User: What is the target, and where does the binder sit on it?

Expert: The target is a polyketide cyclase, or possibly one domain of it. The binder, a nanobody, sits on a patch of helices, loops and strands that mixes hydrophobic and charged side chains. All structures and changes in binding here are computed, with none measured.

User: Here are the sequences, each numbered sequentially rather than by an antibody scheme.

Target: MSKLKNNVEKLNALIREGKIREAFEKYYGDDVITQVNGNPPIHGKEANRKREVIFLQEIEKLNNAEINSVTFGGTEDNISMTEWAINIENKEGVKKIIYRVNVQHWKDNKIIDEKIYFCGDQKF

Starting nanobody: DVQLVESGGGVVQPGGSLRLSCVASGYTFDNSKTGWYRQAPGKEREKVAHIILYGVADYADSAKGRFTISRDESKNTVYLQMNSLRPEDTAAYYCRAVRLFKDAEYWGQGTLVTVSS

Structure prediction before any mutation:
């Protein structure tokens, strides 16, 4: 099993176990850059921690996350793509599914760049 | 399997302080949204405060500036420090925990807070 595949499997397992803090702190670089659908990028771990907190504050429950597919690539075996279906309950008690793809660029066993794509604007 | 046990309620005069505790067993707070709700007689249960990842707190408007939620992971305990208590704060206070990615919600049995002259 490639180092990339092993890292991605461990990362995704932590996320599905609800260990979001451990997953982020272990597998993301201190200077990681993240970007959603071409919006302005977010730089560094601290800004990304704040974004995650805001997301959790905007929903009532984060029920589970399912992986629909995982793909690996790059000429240096350094890119992963995970397709998620994330089941949430909003503040009105309505259940919704967030469908998204996380494209992750890896260096030295850490994610240094992550792009998140979804179609449309999914309101909670 | 999971239990939440509240304590620290009681009778206090207006302007007084109380500290509520919620101790968890069979569960850890590090991957949860944990907090306090209250229900006064004849009223609907309402949110008071929550604490989530990285210790970030979120408060209802009625609690801001007077109440502080905190977490002690070594004791698996969440606290609600209530200062400047008013008669309107009289209620049963309930601890609630929601596990991330586990579709699981737990409630304590409640602890009574009475604020009266």
């Amino acid at each position: 099993m490639s180092k990339l595949k092993n890292n991605v499997e461990k990362l995704n397992a932590l996320i599905r176990e609800g260990k979001i803090r451990e997953a982020f702190e272990k597998y993301y670089g201190d200077d990681v850059i993240t970007q959603v659908n071409g919006n302005p990028p977010i730089h560094g771990k601290e800004a990304n921690r704040k974004r995650e907190v805001i997301f959790l504050q905007e929903i009532e429950k984060l029920n589970n996350a399912e992986i629909n597919s995982v793909t690996f690539g790059g000429t240096e075996d350094n890119i992963s793509m995970t397709e998620w279906a994330i089941n949430i309950e909003n503040k009105e008690g309505v259940k919704k599914i967030i469908y998204r793809v996380n494209v992750q660029h890896w260096k030295d066993n850490k994610i240094i760049d992550e792009k998140i794509y979804f179609c449309g604007d999914q309101k909670f | 399997d999971v239990q939440l046990v509240e304590s620290g309620g009681g009778v206090v005069q207006p302007g007084g302080s109380l500290r509520l505790s919620c101790v968890a067993s069979g569960y850890t707070f590090d991957n949860s949204k944990t907090g306090w709700y209250r229900q006064a007689p004849g009223k609907e249960r309402e949110k008071v405060a929550h604490i989530i990842l990285y210790g970030v707190a979120d408060y209802a408007d009625s609690a801001k500036g007077r109440f502080t939620i905190s977490r002690d992971e070594s004791k698996n305990t969440v606290y609600l420090q209530m200062n400047s208590l008013r008669p309107e704060d009289t209620a049963a206070y309930y601890c609630r925990a929601v596990r991330l990615f586990k579709d699981a919600e737990y409630w304590g049995q409640g602890t009574l807070v009475t604020v009266s002259s």

The starting nanobody is the first baseline. What does asparagine in place of its Lys33 do?

Expert: In CDR1, Lys33 hydrogen-bonds to the backbone of the target's Ile59, near the like charge of Lys91. The mutation is predicted to be strongly deleterious. No reliable binding pose emerges, perhaps because asparagine is too short to reach that backbone.

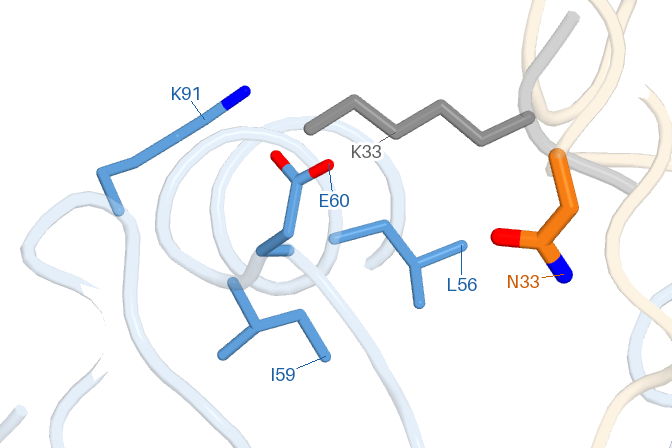
Asparagine in place of Lys33 near Leu56, Ile59, Glu60 and Lys91, with the old side chain gray, the new one orange and target residues blue. Here and below, any dashes link polar atoms that lie close in one sampled model; the description keeps to bonds found in a majority of the models.

User: What about asparagine in place of Tyr54?

Expert: This CDR2 tyrosine lies against the target's Arg21, Arg49 and Val53 and hydrogen-bonds to Glu25. The prediction is strongly deleterious, with the nanobody's placement left uncertain. A small amide probably cannot replace the ring's broad surface.

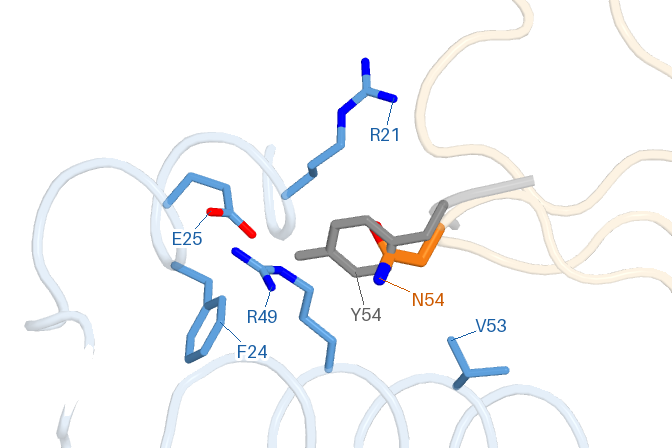
Asparagine in place of Tyr54, overlaid on the baseline pose, near the target's Arg21, Glu25, Arg49 and Val53.

User: And lysine in place of Arg96?

Expert: Arg96, in CDR3, forms a salt bridge with the target's Glu60, close to Lys61. Lysine is predicted to be deleterious and gives no dependable pose. Keeping the positive charge is apparently not enough, so side-chain shape may matter.

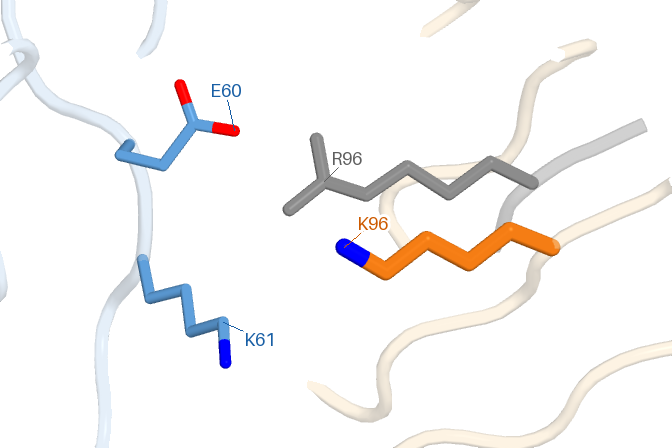
Lysine in place of Arg96, beside the target's Glu60 and Lys61.

User: How does threonine in place of Asp30 fare?

Expert: Asp30, in CDR1, pairs with the target's Arg21. This design's predicted effect is deleterious, and its pose is uncertain. Uncharged threonine cannot make that salt bridge, which may be the cost.

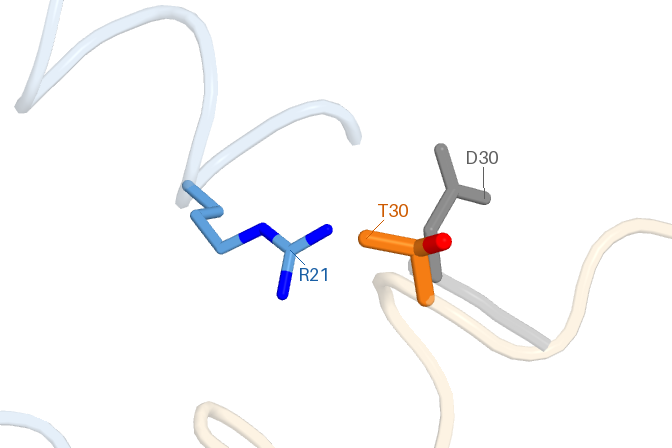
Threonine in place of Asp30, beside the target's Arg21.

User: What happens with glycine in place of Phe101?

Expert: This CDR3 residue contacts the target's Ile15, Gly18, Ile20, Leu62, Asn64 and Ala65, and makes a backbone hydrogen bond with Leu62. Glycine is predicted to be beneficial, and this design becomes the baseline.

The backbone bond survives, while the nanobody's Tyr37 gains a hydrogen bond to Glu60 and its Leu100 meets Gly18. The loop may settle differently, though the contacts do not clearly explain why losing so much packing helps.

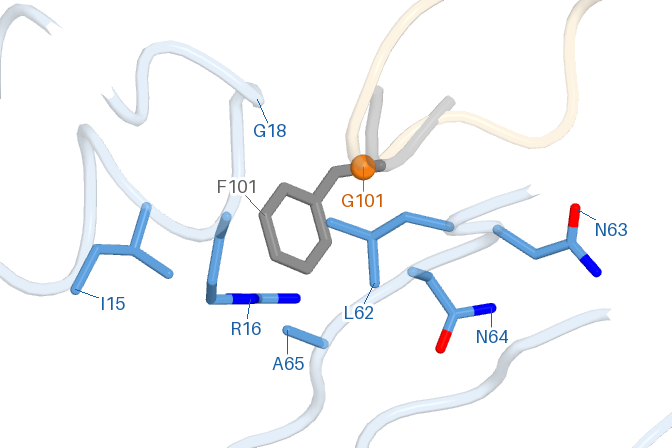
Glycine in place of Phe101, near the target's Ile15, Gly18, Leu62, Asn64 and Ala65.

User: What about alanine in place of Val56?

Expert: Val56, in CDR2, rests on the target's Val53. The mutation is predicted to be neutral, so the baseline stands. Alanine keeps the contact, suggesting that a methyl group suffices.

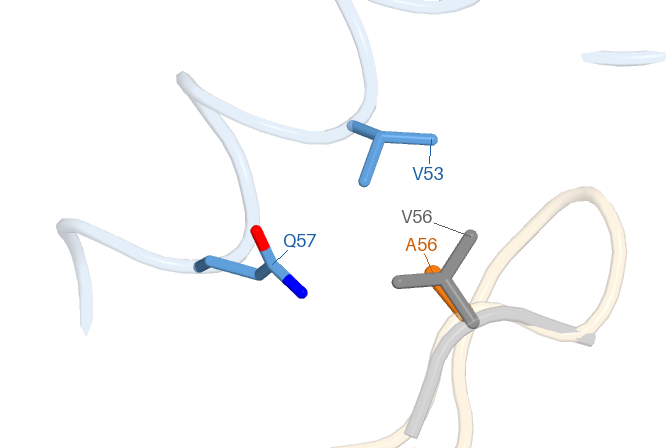
Alanine in place of Val56, near the target's Val53 and Gln57.

User: And aspartate in place of Leu100?

Expert: In this baseline, CDR3's Leu100 touches the target's Gly18 and Leu56. Aspartate is predicted to be strongly deleterious, with no credible pose. Burying a charge against this largely nonpolar surface is probably costly.

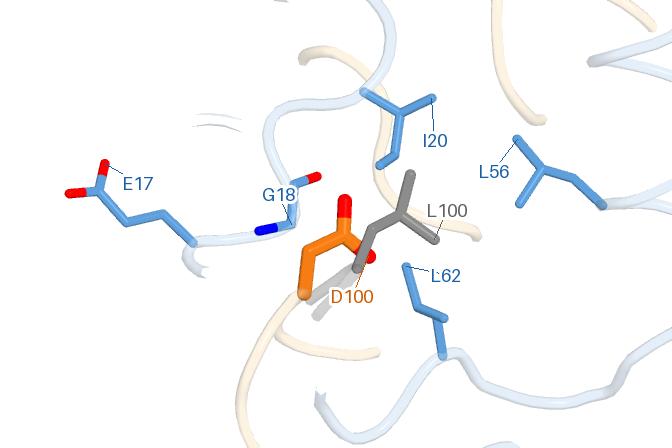
Aspartate in place of Leu100, near the target's Gly18, Ile20, Leu56 and Leu62.

User: What does serine in place of Gly101 do?

Expert: Gly101 offers just its backbone bond to the target's Leu62. Here the prediction is strongly deleterious, and the pose becomes unreliable. Serine may give up glycine's flexibility without supplying phenylalanine's hydrophobic packing.

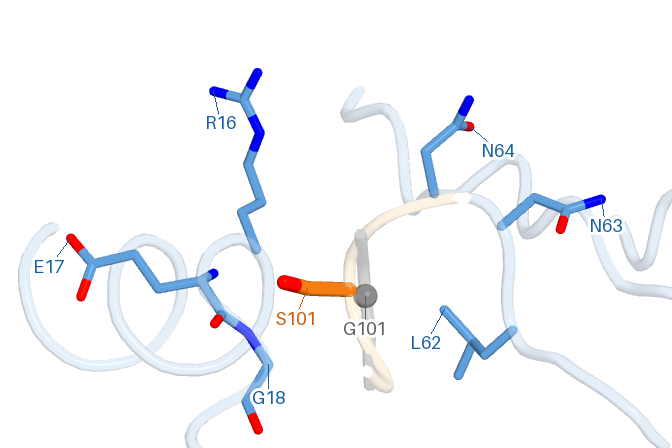
Serine in place of Gly101, near the target's Gly18, Leu62, Asn63 and Asn64.

User: How about tyrosine in place of Leu100?

Expert: Leu100 still lies against the target's Gly18 and Leu56. Tyrosine is predicted to be beneficial and joins Gly101 in the new baseline.

The ring keeps both contacts and adds Ile20 and Leu62, probably covering the hydrophobic patch more fully. Elsewhere, the nanobody's Lys33 gains a salt bridge and a hydrogen bond to Glu60, while its Ile52 leaves Gln57.

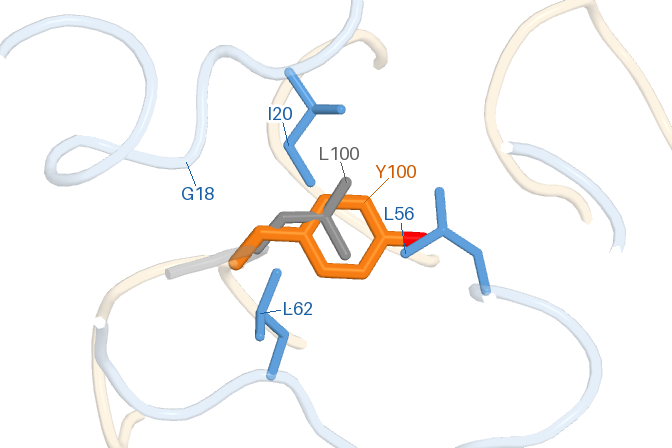
Tyrosine in place of Leu100, among the target's Gly18, Ile20, Leu56 and Leu62.

User: And tryptophan in place of Arg96?

Expert: Arg96 pairs with the target's Glu60, near Lys61. The predicted result is neutral, and arginine stays. Tryptophan only grazes Glu60, and the nanobody's Lys33 loses its bond to that residue's backbone, but its Asp103 gains a salt bridge with the target's Lys95.

These changes may offset one another. Position 96 evidently need not be charged in this baseline, and the contacts leave unclear why lysine fares worse in the starting one.

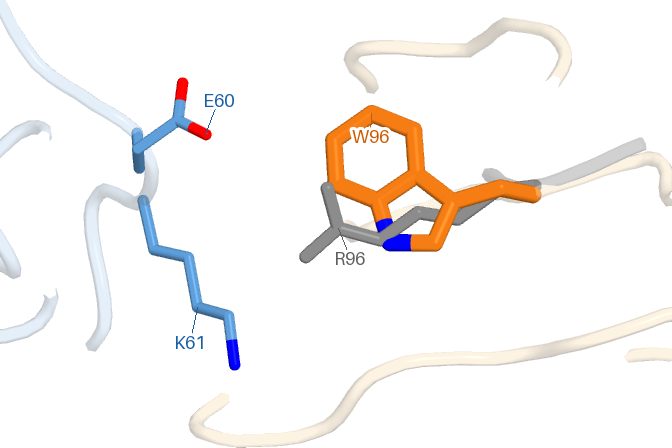
Tryptophan in place of Arg96, beside the target's Glu60 and Lys61.

User: What about phenylalanine in place of Tyr100?

Expert: Tyr100 covers the target's Gly18, Ile20, Leu56 and Leu62. Removing its hydroxyl is predicted to be neutral, so tyrosine remains. Phenylalanine touches the same residues, which suggests the ring is what matters.

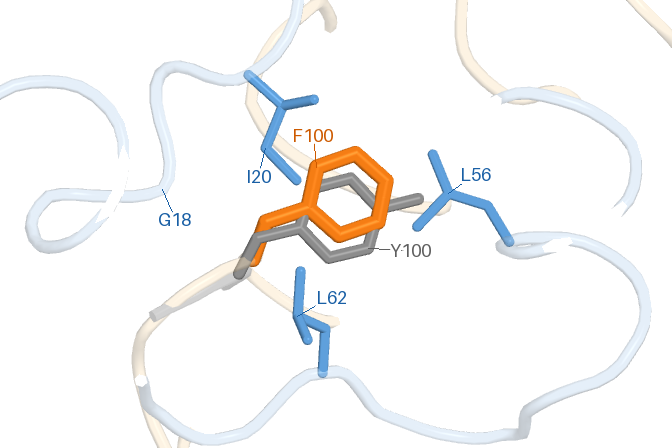
Phenylalanine in place of Tyr100, among the target's Gly18, Ile20, Leu56 and Leu62.

User: What comes of valine in place of the nanobody's Leu53?

Expert: This CDR2 leucine sits against the target's Ile20, Arg21 and Leu56. The design is predicted to be neutral and is not carried forward. Valine just brushes the target's Arg21, Val53 and Leu56, so close packing here seems dispensable.

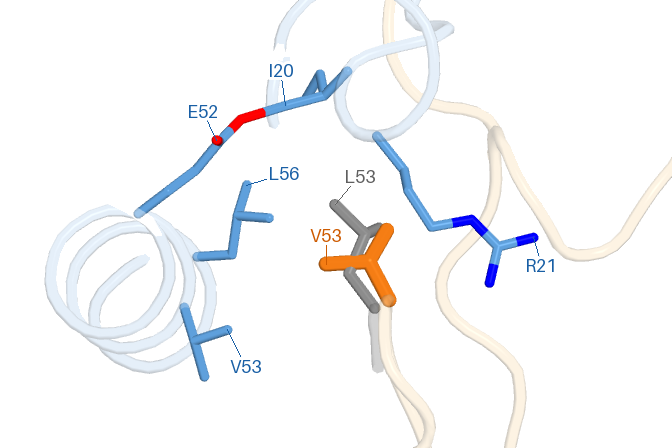
Valine in place of Leu53, near the target's Ile20, Arg21, Val53 and Leu56.

User: And glutamine in place of Tyr54?

Expert: Tyr54 retains its packing with the target's Arg21, Arg49 and Val53 and its bond to Glu25. Glutamine is predicted to be strongly deleterious, with no trustworthy pose. It is longer than asparagine yet does no better, pointing to a need for the ring, its well-placed hydroxyl, or both.

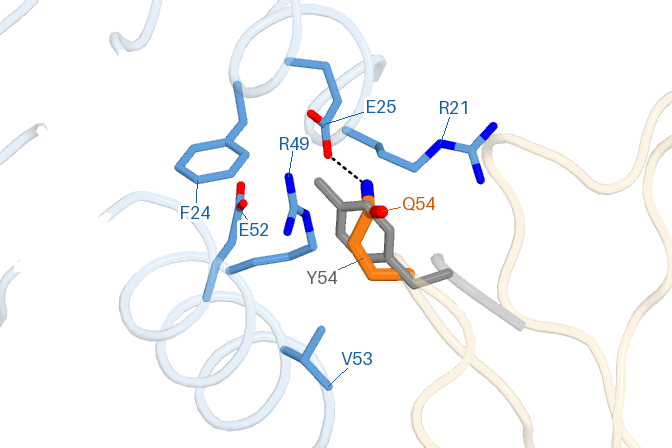
Glutamine in place of Tyr54, near the target's Arg21, Glu25, Arg49 and Val53.

User: What does phenylalanine in place of Gly101 do?

Expert: Gly101 bonds through its backbone to the target's Leu62, and now has Tyr100 as its neighbor. Restoring phenylalanine is predicted to be beneficial, making this the baseline.

The ring contacts Ile15, Ile20, Leu62, Asn64, Ala65 and Ile86, and the backbone bond holds. The nanobody's Arg99 also hydrogen-bonds to the backbone of Glu17, while its Lys102 forms a salt bridge with that residue. Since glycine is favored beside Leu100, the value of this ring seems to depend on its neighbor. Tyr100 may seat it better, as the new Ile86 contact suggests.

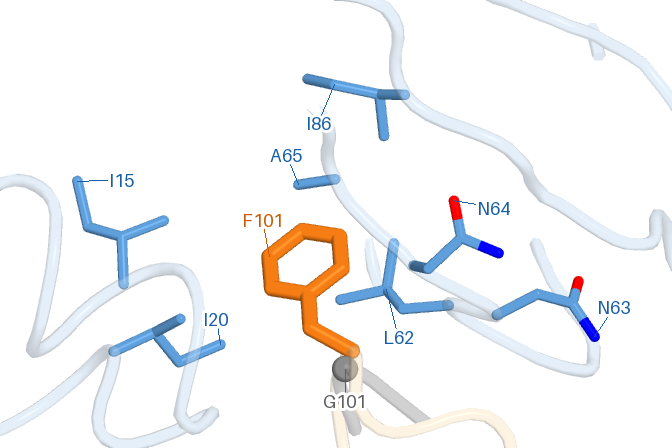
Phenylalanine in place of Gly101, among the target's Ile15, Ile20, Leu62, Ala65 and Ile86.

User: How does tyrosine in place of Asp58 fare?

Expert: Asp58, in CDR2, has no lasting contact with the target. The mutation is predicted to be deleterious and is dropped. Tyrosine reaches the target's Gln57, but the nanobody's Ile52 shifts from Leu56 to Val53, and the hydrogen bond and salt bridge to Glu17 disappear. The added bulk may nudge the nanobody out of position.

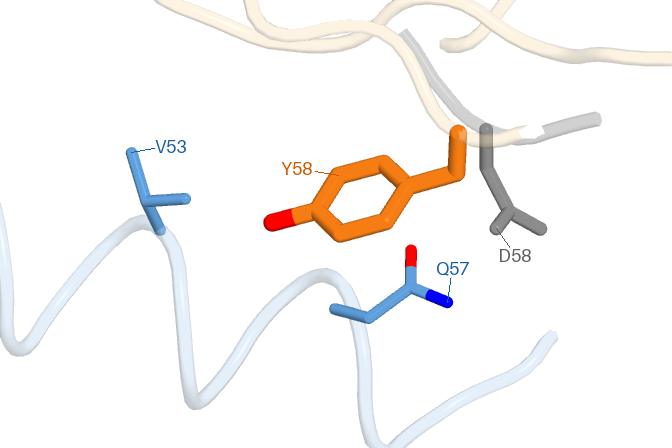
Tyrosine in place of Asp58, near the target's Val53 and Gln57.

User: What about asparagine in place of Asp103?

Expert: Asp103, in CDR3, makes a backbone hydrogen bond with the target's Asn63. The prediction is neutral, leaving the baseline unchanged. Asparagine keeps that bond and also rests against Asn63, so the charge seems unnecessary.

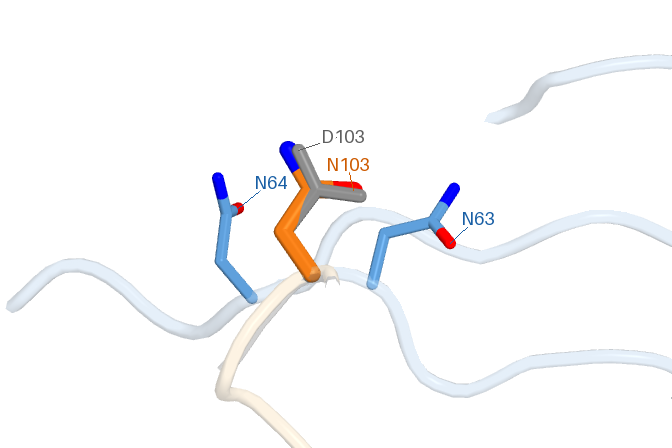
Asparagine in place of Asp103, beside the target's Asn63 and Asn64.

User: And aspartate in place of Thr28?

Expert: Thr28, in CDR1, has no persistent target contact. Aspartate is predicted to be neutral and is not kept. It makes no steady contact either, which probably explains the indifference.

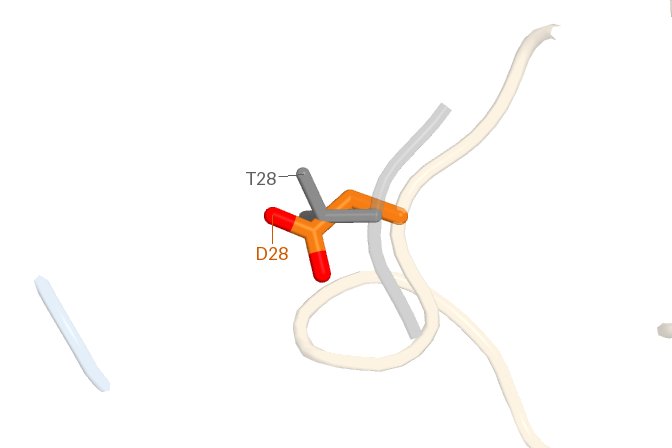
Aspartate in place of Thr28, with no target residue close enough to be drawn.

User: Which design is best overall?

Expert: It is the baseline with Tyr100 and the restored Phe101: DVQLVESGGGVVQPGGSLRLSCVASGYTFDNSKTGWYRQAPGKEREKVAHIILYGVADYADSAKGRFTISRDESKNTVYLQMNSLRPEDTAAYYCRAVRYFKDAEYWGQGTLVTVSS

Its only net mutation is tyrosine in place of Leu100. Even so, it is predicted to be far better than the start, and its modelled interface is confident.

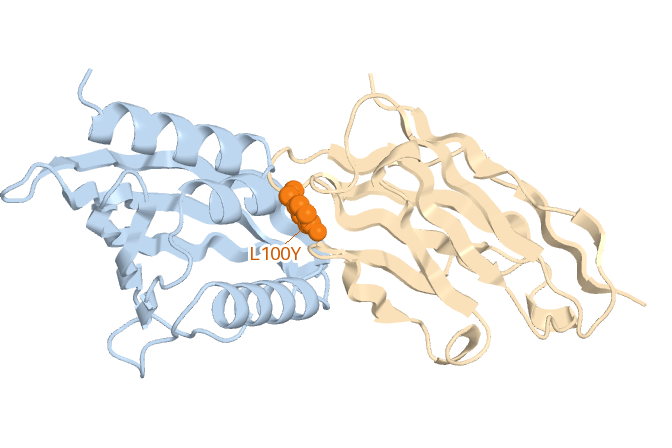
The final complex, with the target pale blue, the nanobody pale orange and the side chain that differs from the start as orange spheres.

User: So what does this target want from a binder?

Expert: The predictions favor an aromatic ring at nanobody position 100, over the target's Gly18, Ile20, Leu56 and Leu62. With tyrosine there, they favor phenylalanine at 101, reaching Ile15, Ala65 and Ile86. These neighbors are best judged together, and CDR3 also pairs its backbone with the target's Leu62 and Asn63.

They also favor keeping the nanobody's Tyr54 against the target's Arg21, Glu25, Arg49 and Val53, and its long Lys33 near Glu60. Asp30 and Arg96 are reasonable to retain, though Asp30 makes no steady contact in the final model and tryptophan can stand in at 96. Nanobody positions 28, 53, 56 and 103 tolerate the modest changes tried.

The predictions argue against amides at nanobody position 54, asparagine at 33, aspartate at 100 and serine at 101, and less strongly against threonine at 30, lysine at 96 and tyrosine at 58.